The binder, a nanobody, covers a patch on a spore coat protein U domain from Microbulbifer where several loops meet the exposed face of a few strands. The patch is mixed: greasy side chains, small residues, exposed backbone and acidic groups lie close together. Everything said here about structure or binding is computed; none of it has been measured.

The target chain reads: MKHLLGLGAAAALIVAGSAYAGGYEHDYGHDCYECSDSVEILLQGEIECSCEITFNAPAGYLDLNLLFSGAKGLTQVLNVDCNTDDDLQVIFESANEGYLVHQVDDTYKIPYHLLLNAANTVFGTQYAFVDGDDIDVYLDDVGTMAGIYSDTVTITVFVD

The starting nanobody, numbered straight along its chain, reads: QVQLQESGGGLVQAGGSLRLSCAASGSDSIFNSMGWYRQAPGKQRELVAHSSINGYAYYADSVKGRFTISRDNAKNTVYLQMNSLKPEDTAVYYCNAQLQDESGILLDYWGQGTQVTVSS

The predicted pose of the binder on its target:
Amino acid sequence: MKHLLGLGAAAALIVAGSAYAGGYEHDYGHDCYECSDSVEILLQGEIECSCEITFNAPAGYLDLNLLFSGAKGLTQVLNVDCNTDDDLQVIFESANEGYLVHQVDDTYKIPYHLLLNAANTVFGTQYAFVDGDDIDVYLDDVGTMAGIYSDTVTITVFVD
Amino acid sequence: QVQLQESGGGLVQAGGSLRLSCAASGSDSIFNSMGWYRQAPGKQRELVAHSSINGYAYYADSVKGRFTISRDNAKNTVYLQMNSLKPEDTAVYYCNAQLQDESGILLDYWGQGTQVTVSS
């Protein structure tokens, strides 16, 4: 009961209780030969949704051969473990807007994009994702100036 | 030590077909990727086809619909079926395999190349 209504003590006498006459559909002679009562107790708790993302690069970066354009096949880079059976989505975001940028002189840069299961992707676009899907780097061109080129990719996996 | 051996190149008339094979030896691991590149005289080496570790295929636009890549991980072998060949497909074709080492560095392995010549 949320609360008792105080209007007229007669309303307080209307307890929404049930009298249980055990084993009979009707009462004979006003005697009760079986007495029982029961209550249902709701036991409840919540397990919140959670996802764990593992990046398979112990050094914290992927070292790429920049002398050849084309696909750079990677070990399964991303493992996702969520405590739900719902469908997953992924978004890839590039800090350098789809370029590997020379560390010293940012006028030297190499265009690239990602493949998801060998299909071209666009940074900032949502794609269906399954744990274990292939992610490859595709270099659209090669670098000519000596030096380190880099970009940071943010990979966001979520339940949709 | 990983070694790659191509076979199946040769001379073919335009409109013809060839099948290239590349067998890898010297590794117990499944390669991260296997693929085919080609280089015509005076040009940069270019990707033709790429097979991901799970067998998804990527093709250069110039060969899409004509070439088919496949791999047999049990044999460490990659194939390139080339149909409807054009004179522009004339090049040395190189097998590539990629393997991530213990440090996370992606190592490239290359075959010696096989000549494909398409006569007009």

On the target, one long loop supplies residues from Pro58 to Gln76, shorter loops add Asn117 to Asn120 and Gly132 to Asp134, and strands present Leu115, Asp136 and Tyr138. The binder's first recognition loop (CDR1) reaches Thr75 through Asn32. Its second (CDR2) lies over the Asp134 region and the Leu115–Tyr138 surface, and its third (CDR3) runs along the long loop. Framework residues Tyr37, Arg45, Leu47 and Trp110 also touch the target.

The first mutant pairs S29F in CDR1 with I105T in CDR3. Ser29 has no steady contact with the target, and Ile105 only grazes the target's Asp63. Carrying S29F and I105T, the binder is predicted to attach to the target more firmly, so both edits enter the working design. Phe29 still touches nothing steadily, while Thr105 now rests against Asp63, and the backbones of Gly104 and Leu106 hydrogen-bond to the backbone of Asp63. Tyr37 loses its hydrogen bond to the backbone of Ala71. A polar threonine probably suits an acidic neighbor better than isoleucine does, though the pair is not separated.

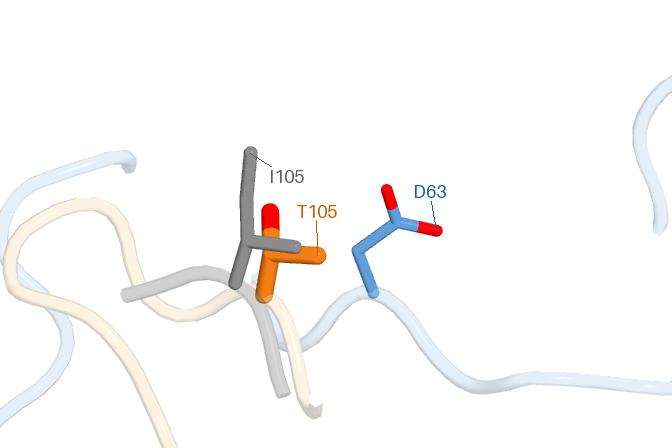
Close-up of I105T, with the old side chain in gray, the new one in orange and the target's Asp63 in blue. Throughout, dashed lines are the polar contacts of just the one model drawn; the text counts only contacts that most of the models share.

The next mutant combines S52A in CDR2 with D108F in CDR3. Ser52 hydrogen-bonds to the target's Asp134 and packs against it; Asp108 lies against the target's Phe68. Given S52A and D108F, the variant is expected to fall far short of the working design in binding the target. The model offers no trustworthy placement, so new contacts cannot be read. Alanine cannot replace serine's hydrogen bond, which may contribute, but the two edits cannot be told apart.

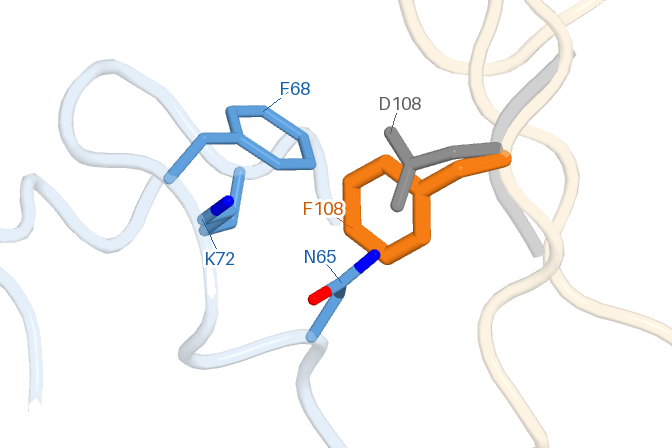
Close-up of D108F, the variant laid onto the earlier design's pose, with the target's Asn65, Phe68 and Lys72 drawn.

Y58L changes a CDR2 tyrosine that packs against the target's Leu115, Ala118 and Tyr138. Predicted affinity after Y58L stands below that of the working design. Leu58 keeps only Tyr138, and Thr105 loses its packing on Asp63. The likely reason is size: leucine is smaller than tyrosine and has no aromatic ring to spread over this surface.

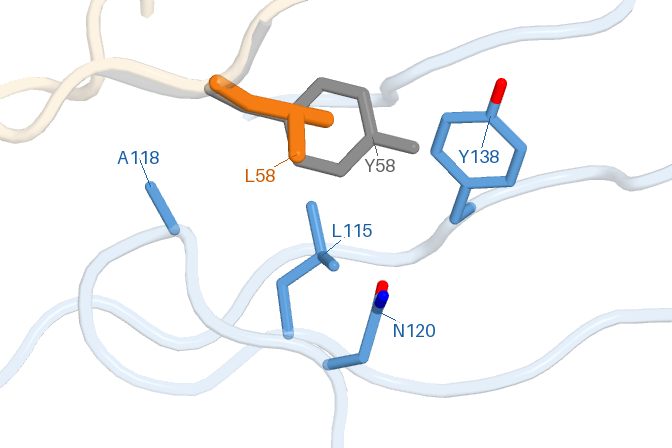
Close-up of Y58L, with the target's Leu115, Ala118, Asn120 and Tyr138 drawn.

I53R in CDR2 and L106Q in CDR3 come together. Ile53 only brushes the target's Leu74, Thr75 and Asp134. Leu106 pairs with Asp63 backbone to backbone and packs on Lys72 and Gly73. Think of I53R with L106Q as a predicted upgrade to binding; both edits join the working design. Arg53 so far only skims Asp134. Gln106 keeps the backbone pairing, packs on Leu64, Asn65 and Lys72, and its side chain hydrogen-bonds to the backbone of Asn65. Asp108 also packs on Asn65. Glutamine's polar side chain can make a hydrogen bond that leucine's cannot, a plausible part of the gain.

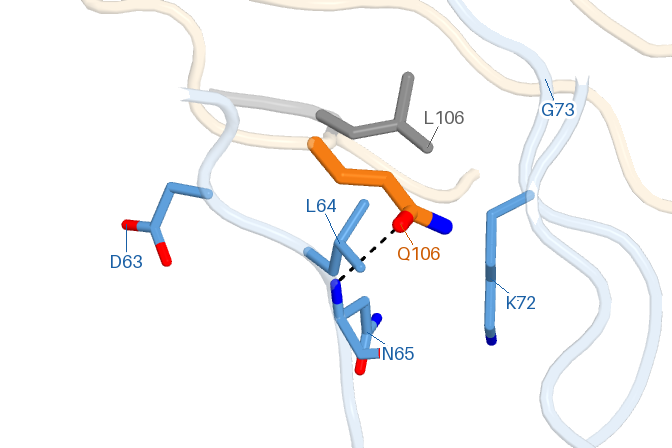
Close-up of L106Q, with the target's Asp63, Leu64, Asn65, Lys72 and Gly73 drawn.

Now N32F meets R53K. Asn32 packs on the target's Gly73, Leu74 and Thr75 and hydrogen-bonds to Thr75, while Arg53 skims Asp134. Carrying N32F and R53K, the binder is predicted to attach to the target less firmly. Phe32 finds no steady partner, and Lys53 moves onto Gln76. Phenylalanine cannot supply asparagine's side-chain hydrogen bond, which probably hurts, although the lysine edit may share the blame.

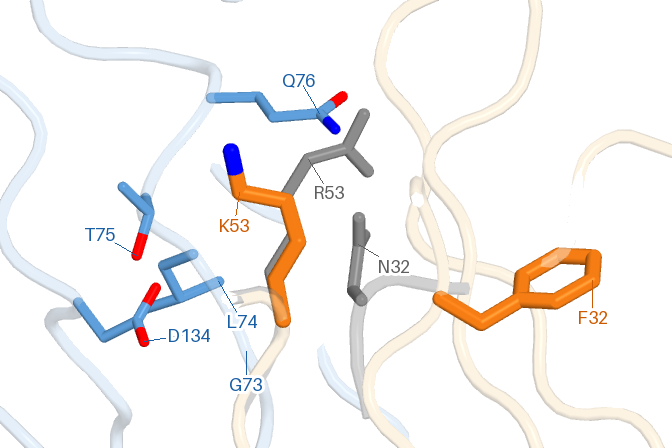
Close-up of N32F and R53K, with the target's Gly73, Leu74, Thr75, Gln76 and Asp134 drawn.

S52Y tests the CDR2 serine by itself, where it hydrogen-bonds to and packs on the target's Asp134. Given S52Y, the variant is expected to fall well short of the working design in binding the target. The modelled complex is too uncertain to show what Tyr52 touches. Tyrosine is much larger than serine, and a lack of room is the simplest inference.

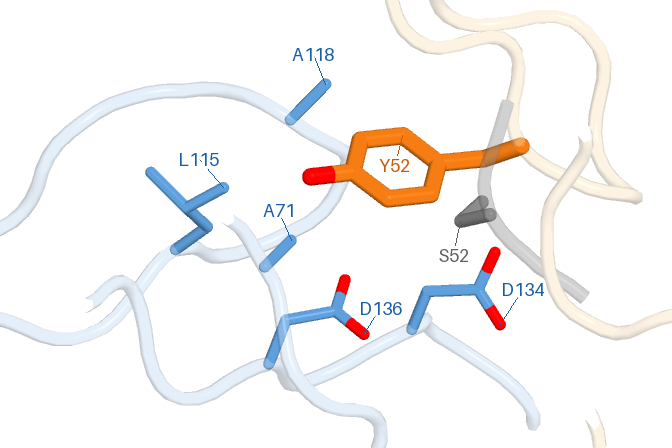
Close-up of S52Y, with the target's Ala71, Leu115, Ala118, Asp134 and Asp136 drawn.

Another mutant places lysines at two sites, N32K and Q106K. Asn32 has its contacts with Gly73, Leu74 and Thr75; Gln106 has its pairing with Asp63, its packing on Leu64, Asn65 and Lys72, and its hydrogen bond to the backbone of Asn65. Predicted affinity after N32K and Q106K stands far below that of the working design. No dependable interface emerges from the model. A positive charge at 106 would sit near the target's Lys72, a possible source of repulsion, but either edit could be responsible.

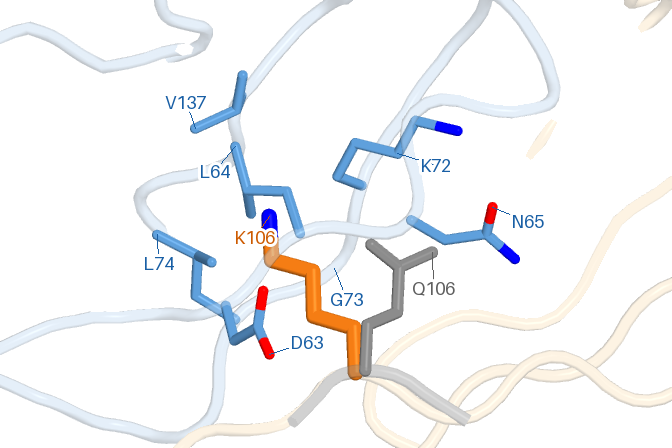
Close-up of Q106K, the variant laid onto the earlier design's pose, with the target's Asp63, Leu64, Asn65, Lys72, Gly73, Leu74 and Val137 drawn.

Y56G strips the side chain from a CDR2 tyrosine that packs on the target's Asn117. Think of Y56G as a predicted downgrade to binding. Gly56 makes only fleeting contact with Asn117 and Ala118. With no side chain, glycine has little to pack with, which probably explains the loss.

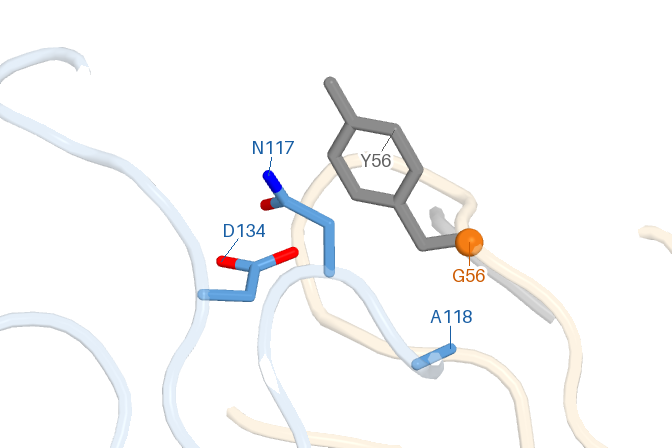
Close-up of Y56G, with the target's Asn117, Ala118 and Asp134 drawn.

N32L returns to CDR1 alone, replacing the asparagine that packs on Gly73, Leu74 and Thr75 and hydrogen-bonds to Thr75. Carrying N32L, the binder is predicted to attach to the target much less firmly. Leu32 holds nothing steadily, and Gln106 loses its packing on Leu64 and Asn65. Leucine is nonpolar and cannot replace the lost hydrogen bond, a likely part of the cost.

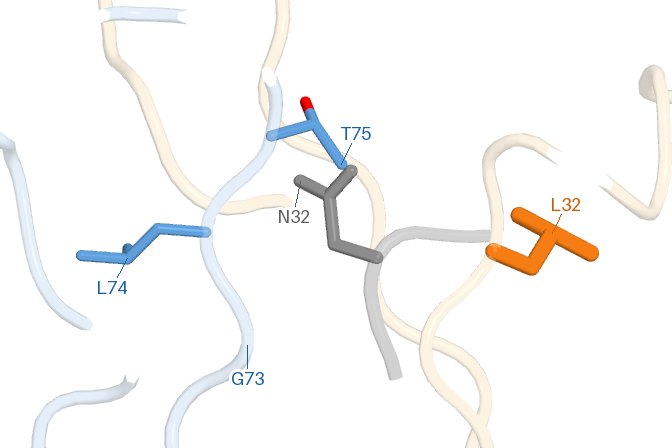
Close-up of N32L, with the target's Gly73, Leu74 and Thr75 drawn.

H50N and S52A alter two CDR2 neighbors. His50 packs on the target's Ala71 and hydrogen-bonds to Asp136; Ser52 serves Asp134. Given H50N and S52A, the variant is expected to fall far short of the working design in binding the target. Its computed pose is not reliable enough to assign contacts. Alanine again removes a hydrogen-bonding side chain opposite Asp134, but the histidine edit is never seen alone, so its share stays open.

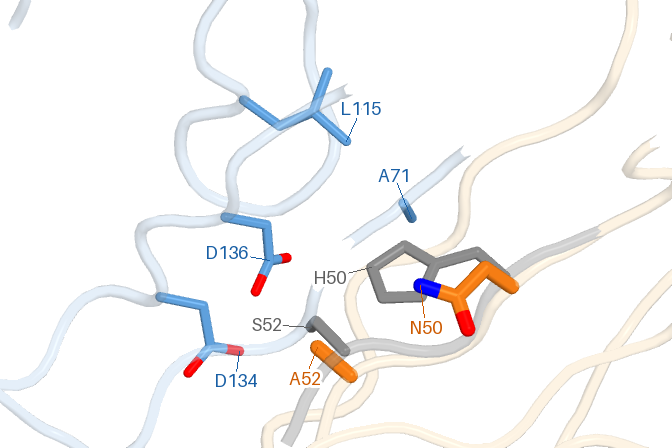
Close-up of H50N and S52A, the variant laid onto the earlier design's pose, with the target's Ala71, Leu115, Asp134 and Asp136 drawn.

N32S trims the same CDR1 asparagine, with its packing on Gly73, Leu74 and Thr75 and its hydrogen bond to Thr75, to a smaller polar residue. Predicted affinity after N32S stands above that of the working design, and Ser32 is carried forward. Its side chain hydrogen-bonds to the backbone of Gly73, and it packs on Gly73 and Leu74. Arg53 gains a salt bridge with Asp134 and a hydrogen bond to the backbone of Gly132. Serine is compact yet still polar, which probably suits this spot.

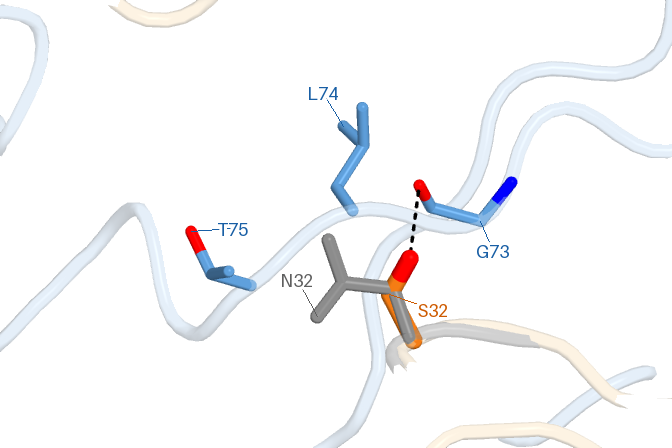
Close-up of N32S, with the target's Gly73, Leu74 and Thr75 drawn.

Y58I and D108T are tried as a pair. Tyr58 covers the target's Leu115, Ala118 and Tyr138; Asp108 hydrogen-bonds to Asn65 and packs on Phe68. Think of Y58I with D108T as a large predicted downgrade to binding. The model cannot place this mutant with any certainty. Isoleucine lacks tyrosine's aromatic ring, a likely handicap, though the threonine may matter as well.

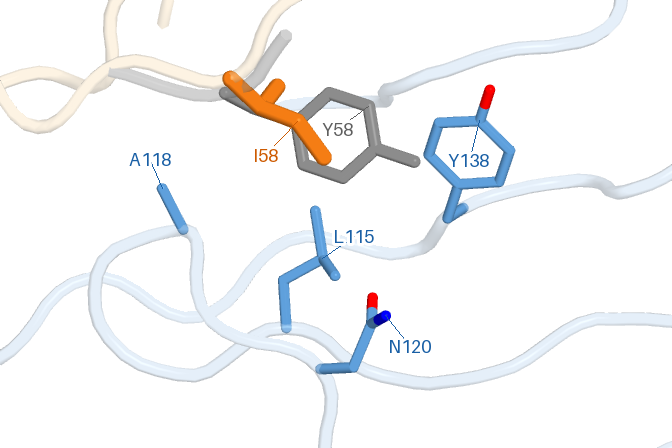
Close-up of Y58I, with the target's Leu115, Ala118, Asn120 and Tyr138 drawn.

Y58E arrives with S103N. The tyrosine has the same three partners, and Ser103 in CDR3 merely grazes the target's Ala59. Carrying Y58E and S103N, the binder is predicted to attach to the target much less firmly. Where the new side chains would settle is unclear from the model. A charged glutamate is a poor match for the largely nonpolar surface around Leu115 and Ala118, which probably contributes.

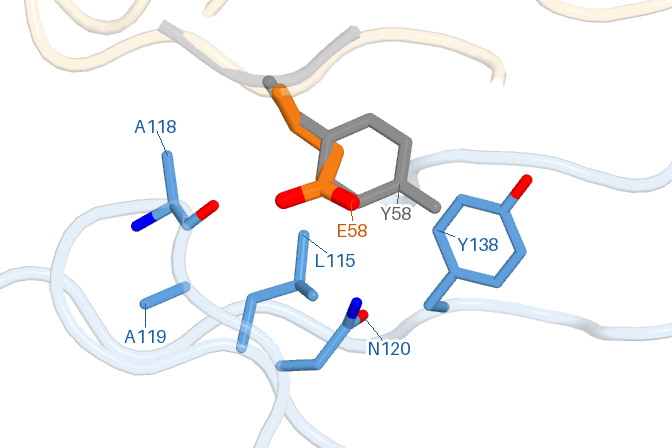
Close-up of Y58E, the variant laid onto the earlier design's pose, with the target's Leu115, Ala118, Ala119, Asn120 and Tyr138 drawn.

N54D and Q106L touch both CDR2 and CDR3. Asn54 hydrogen-bonds through its side chain to Asp134 and to the backbone of Gly132, and through its own backbone to Asp134, on which it also packs. Gln106 has its Asp63, Leu64, Asn65 and Lys72 contacts. Given N54D and Q106L, the variant is expected to fall far short of the working design in binding the target. Asp54 keeps its backbone bond and packing but loses both side-chain bonds; Leu106 loses Leu64 and Asn65; Arg53 no longer packs on Thr75 and Gln76. Asp54 also puts a negative charge beside negative Asp134, so repulsion is a fair inference, without excusing the leucine.

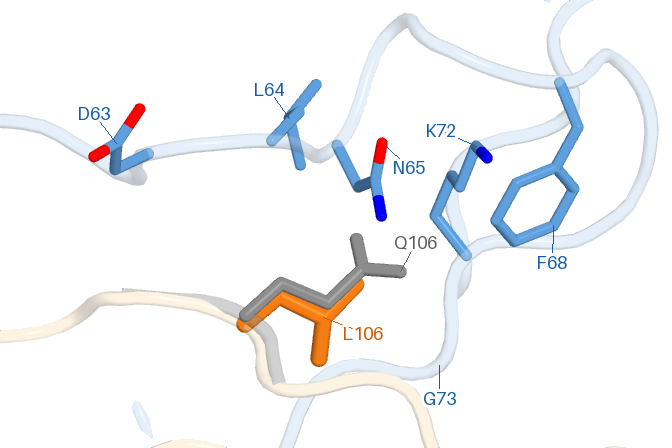
Close-up of Q106L, with the target's Asp63, Leu64, Asn65, Phe68, Lys72 and Gly73 drawn.

N54D appears again, this time with Y58I. Asn54 has its bonds to Gly132 and Asp134, and Tyr58 its packing on Leu115, Ala118 and Tyr138. Predicted affinity after N54D and Y58I stands far below that of the working design. There is no confident arrangement from which to read contacts. The same clash of negative charges at Asp134 may be at work, but the result cannot be divided between the edits.

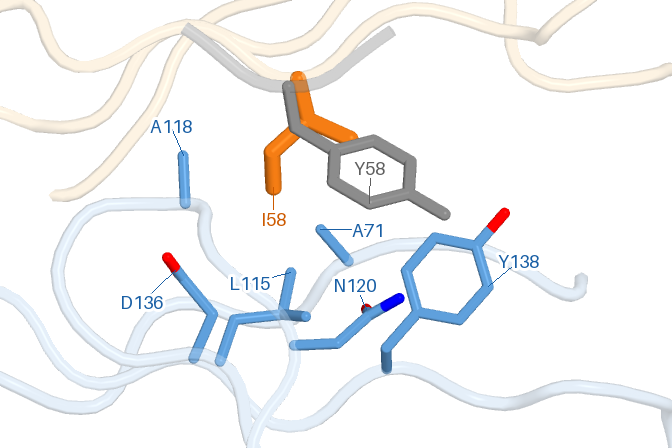
Close-up of Y58I, with the target's Ala71, Leu115, Ala118, Asn120, Asp136 and Tyr138 drawn.

S52K and R53Y change adjacent CDR2 residues. Ser52 hydrogen-bonds to and packs on Asp134. Arg53 now packs on Thr75 and Gln76, hydrogen-bonds to the backbone of Gly132 and forms a salt bridge with Asp134. Think of S52K with R53Y as a large predicted downgrade to binding. The resulting complex is poorly defined in the model. Tyrosine is uncharged and cannot keep arginine's salt bridge, one likely loss among possibly several.

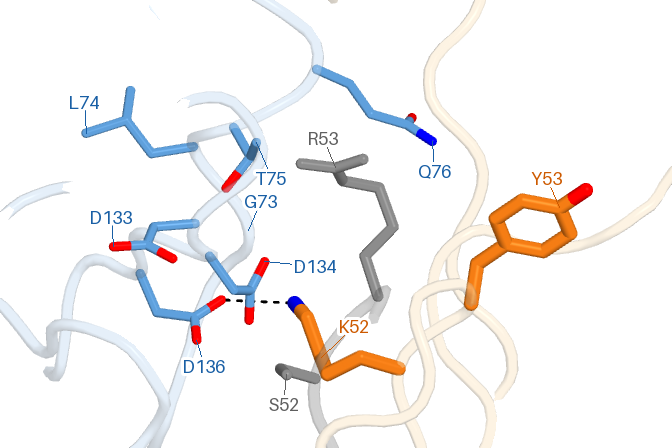
Close-up of R53Y and S52K, with the target's Gly73, Leu74, Thr75, Gln76, Asp133, Asp134 and Asp136 drawn.

Y56W and Y58T replace two CDR2 tyrosines, one packed on Asn117 and Ala118, the other on Leu115, Ala118 and Tyr138. Carrying Y56W and Y58T, the binder is predicted to attach to the target much less firmly. Neither Trp56 nor Thr58 keeps a steady contact, and Arg53 loses Thr75, Gln76 and the backbone of Gly132. Threonine is far smaller than tyrosine and has no ring, a probable weakness at 58; the tryptophan's part is unresolved.

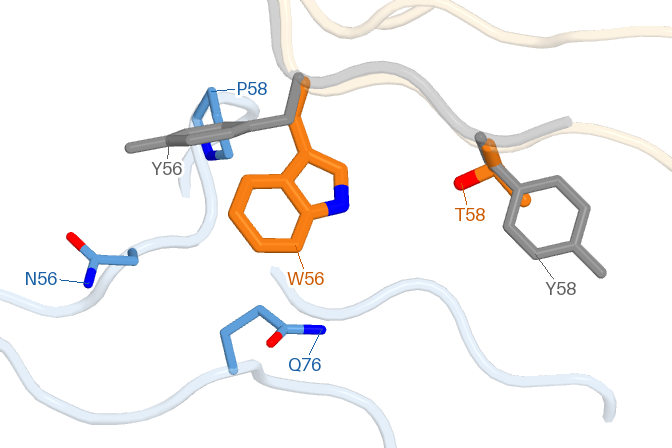
Close-up of Y56W and Y58T, the old binder laid onto the new pose, with the target's Asn56, Pro58 and Gln76 drawn.

Q106R tests the CDR3 glutamine alone, with its backbone pairing to Asp63, its packing on Leu64, Asn65 and Lys72, and its side-chain bond to the backbone of Asn65. Given Q106R, the variant is expected to fall far short of the working design in binding the target. The whole pose shifts: Arg106 has no lasting contact, Arg53 leaves Thr75 and Gln76, and Tyr58 leaves Ala118. Repulsion between the new positive charge and the target's Lys72 is a reasonable inference.

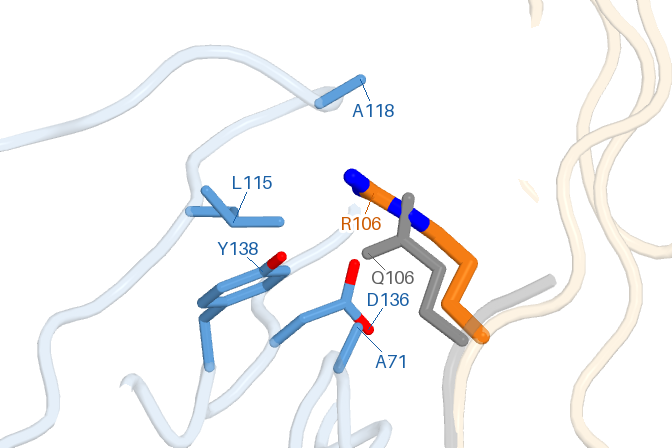
Close-up of Q106R, the old binder laid onto the new pose, with the target's Ala71, Leu115, Ala118, Asp136 and Tyr138 drawn.

The overall best is therefore the N32S mutant, which also carries S29F, I105T, I53R and L106Q. It is predicted to bind far better than the starting nanobody, through a confidently modelled interface.

The final binder reads: QVQLQESGGGLVQAGGSLRLSCAASGSDFIFSSMGWYRQAPGKQRELVAHSSRNGYAYYADSVKGRFTISRDNAKNTVYLQMNSLKPEDTAVYYCNAQLQDESGTQLDYWGQGTQVTVSS

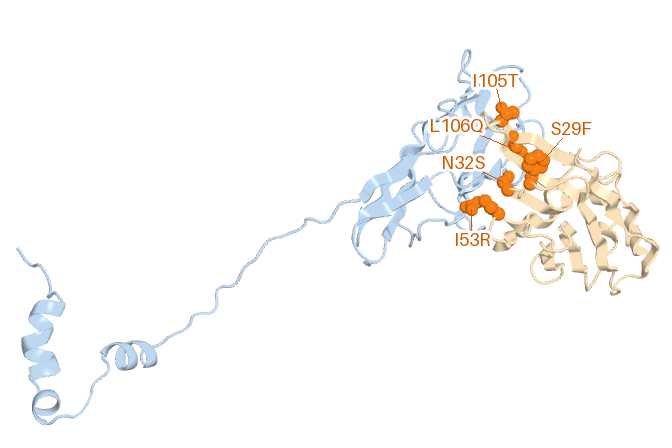
The whole final complex, with the target in pale blue, the binder in pale orange and the side chains that differ from the start as orange spheres.

What the predictions favor, then, is a binder that matches each part of this mixed surface. At 32, beside Gly73 and Leu74, they favor a small polar serine; asparagine is workable, leucine is costly by itself, and phenylalanine and lysine fail only in company. At 52, keep serine against Asp134: tyrosine alone is very costly, and alanine and lysine do badly in pairs. At 53, arginine can reach Asp134, Gly132, Thr75 and Gln76, though its benefit is never isolated. At 54, asparagine looks preferable to aspartate, whose charge matches that of Asp134, but both tests include a second edit.

Over Leu115, Ala118 and Tyr138, position 58 favors tyrosine's broad aromatic ring. Leucine alone weakens the prediction, and isoleucine, glutamate and threonine appear only in failing pairs. Tyrosine at 56 earns its place over Asn117, since glycine there is worse. Along the long loop, position 106 favors a neutral polar glutamine; arginine alone is very damaging near Lys72, and lysine and leucine fare badly alongside other edits. Threonine at 105 seems to suit Asp63, while His50 and Asp108 are best left alone until single edits clarify their roles. Above all, avoid bulk at 52, added positive charge at 106, and the loss of polar character at 32 or of the aromatic ring at 58.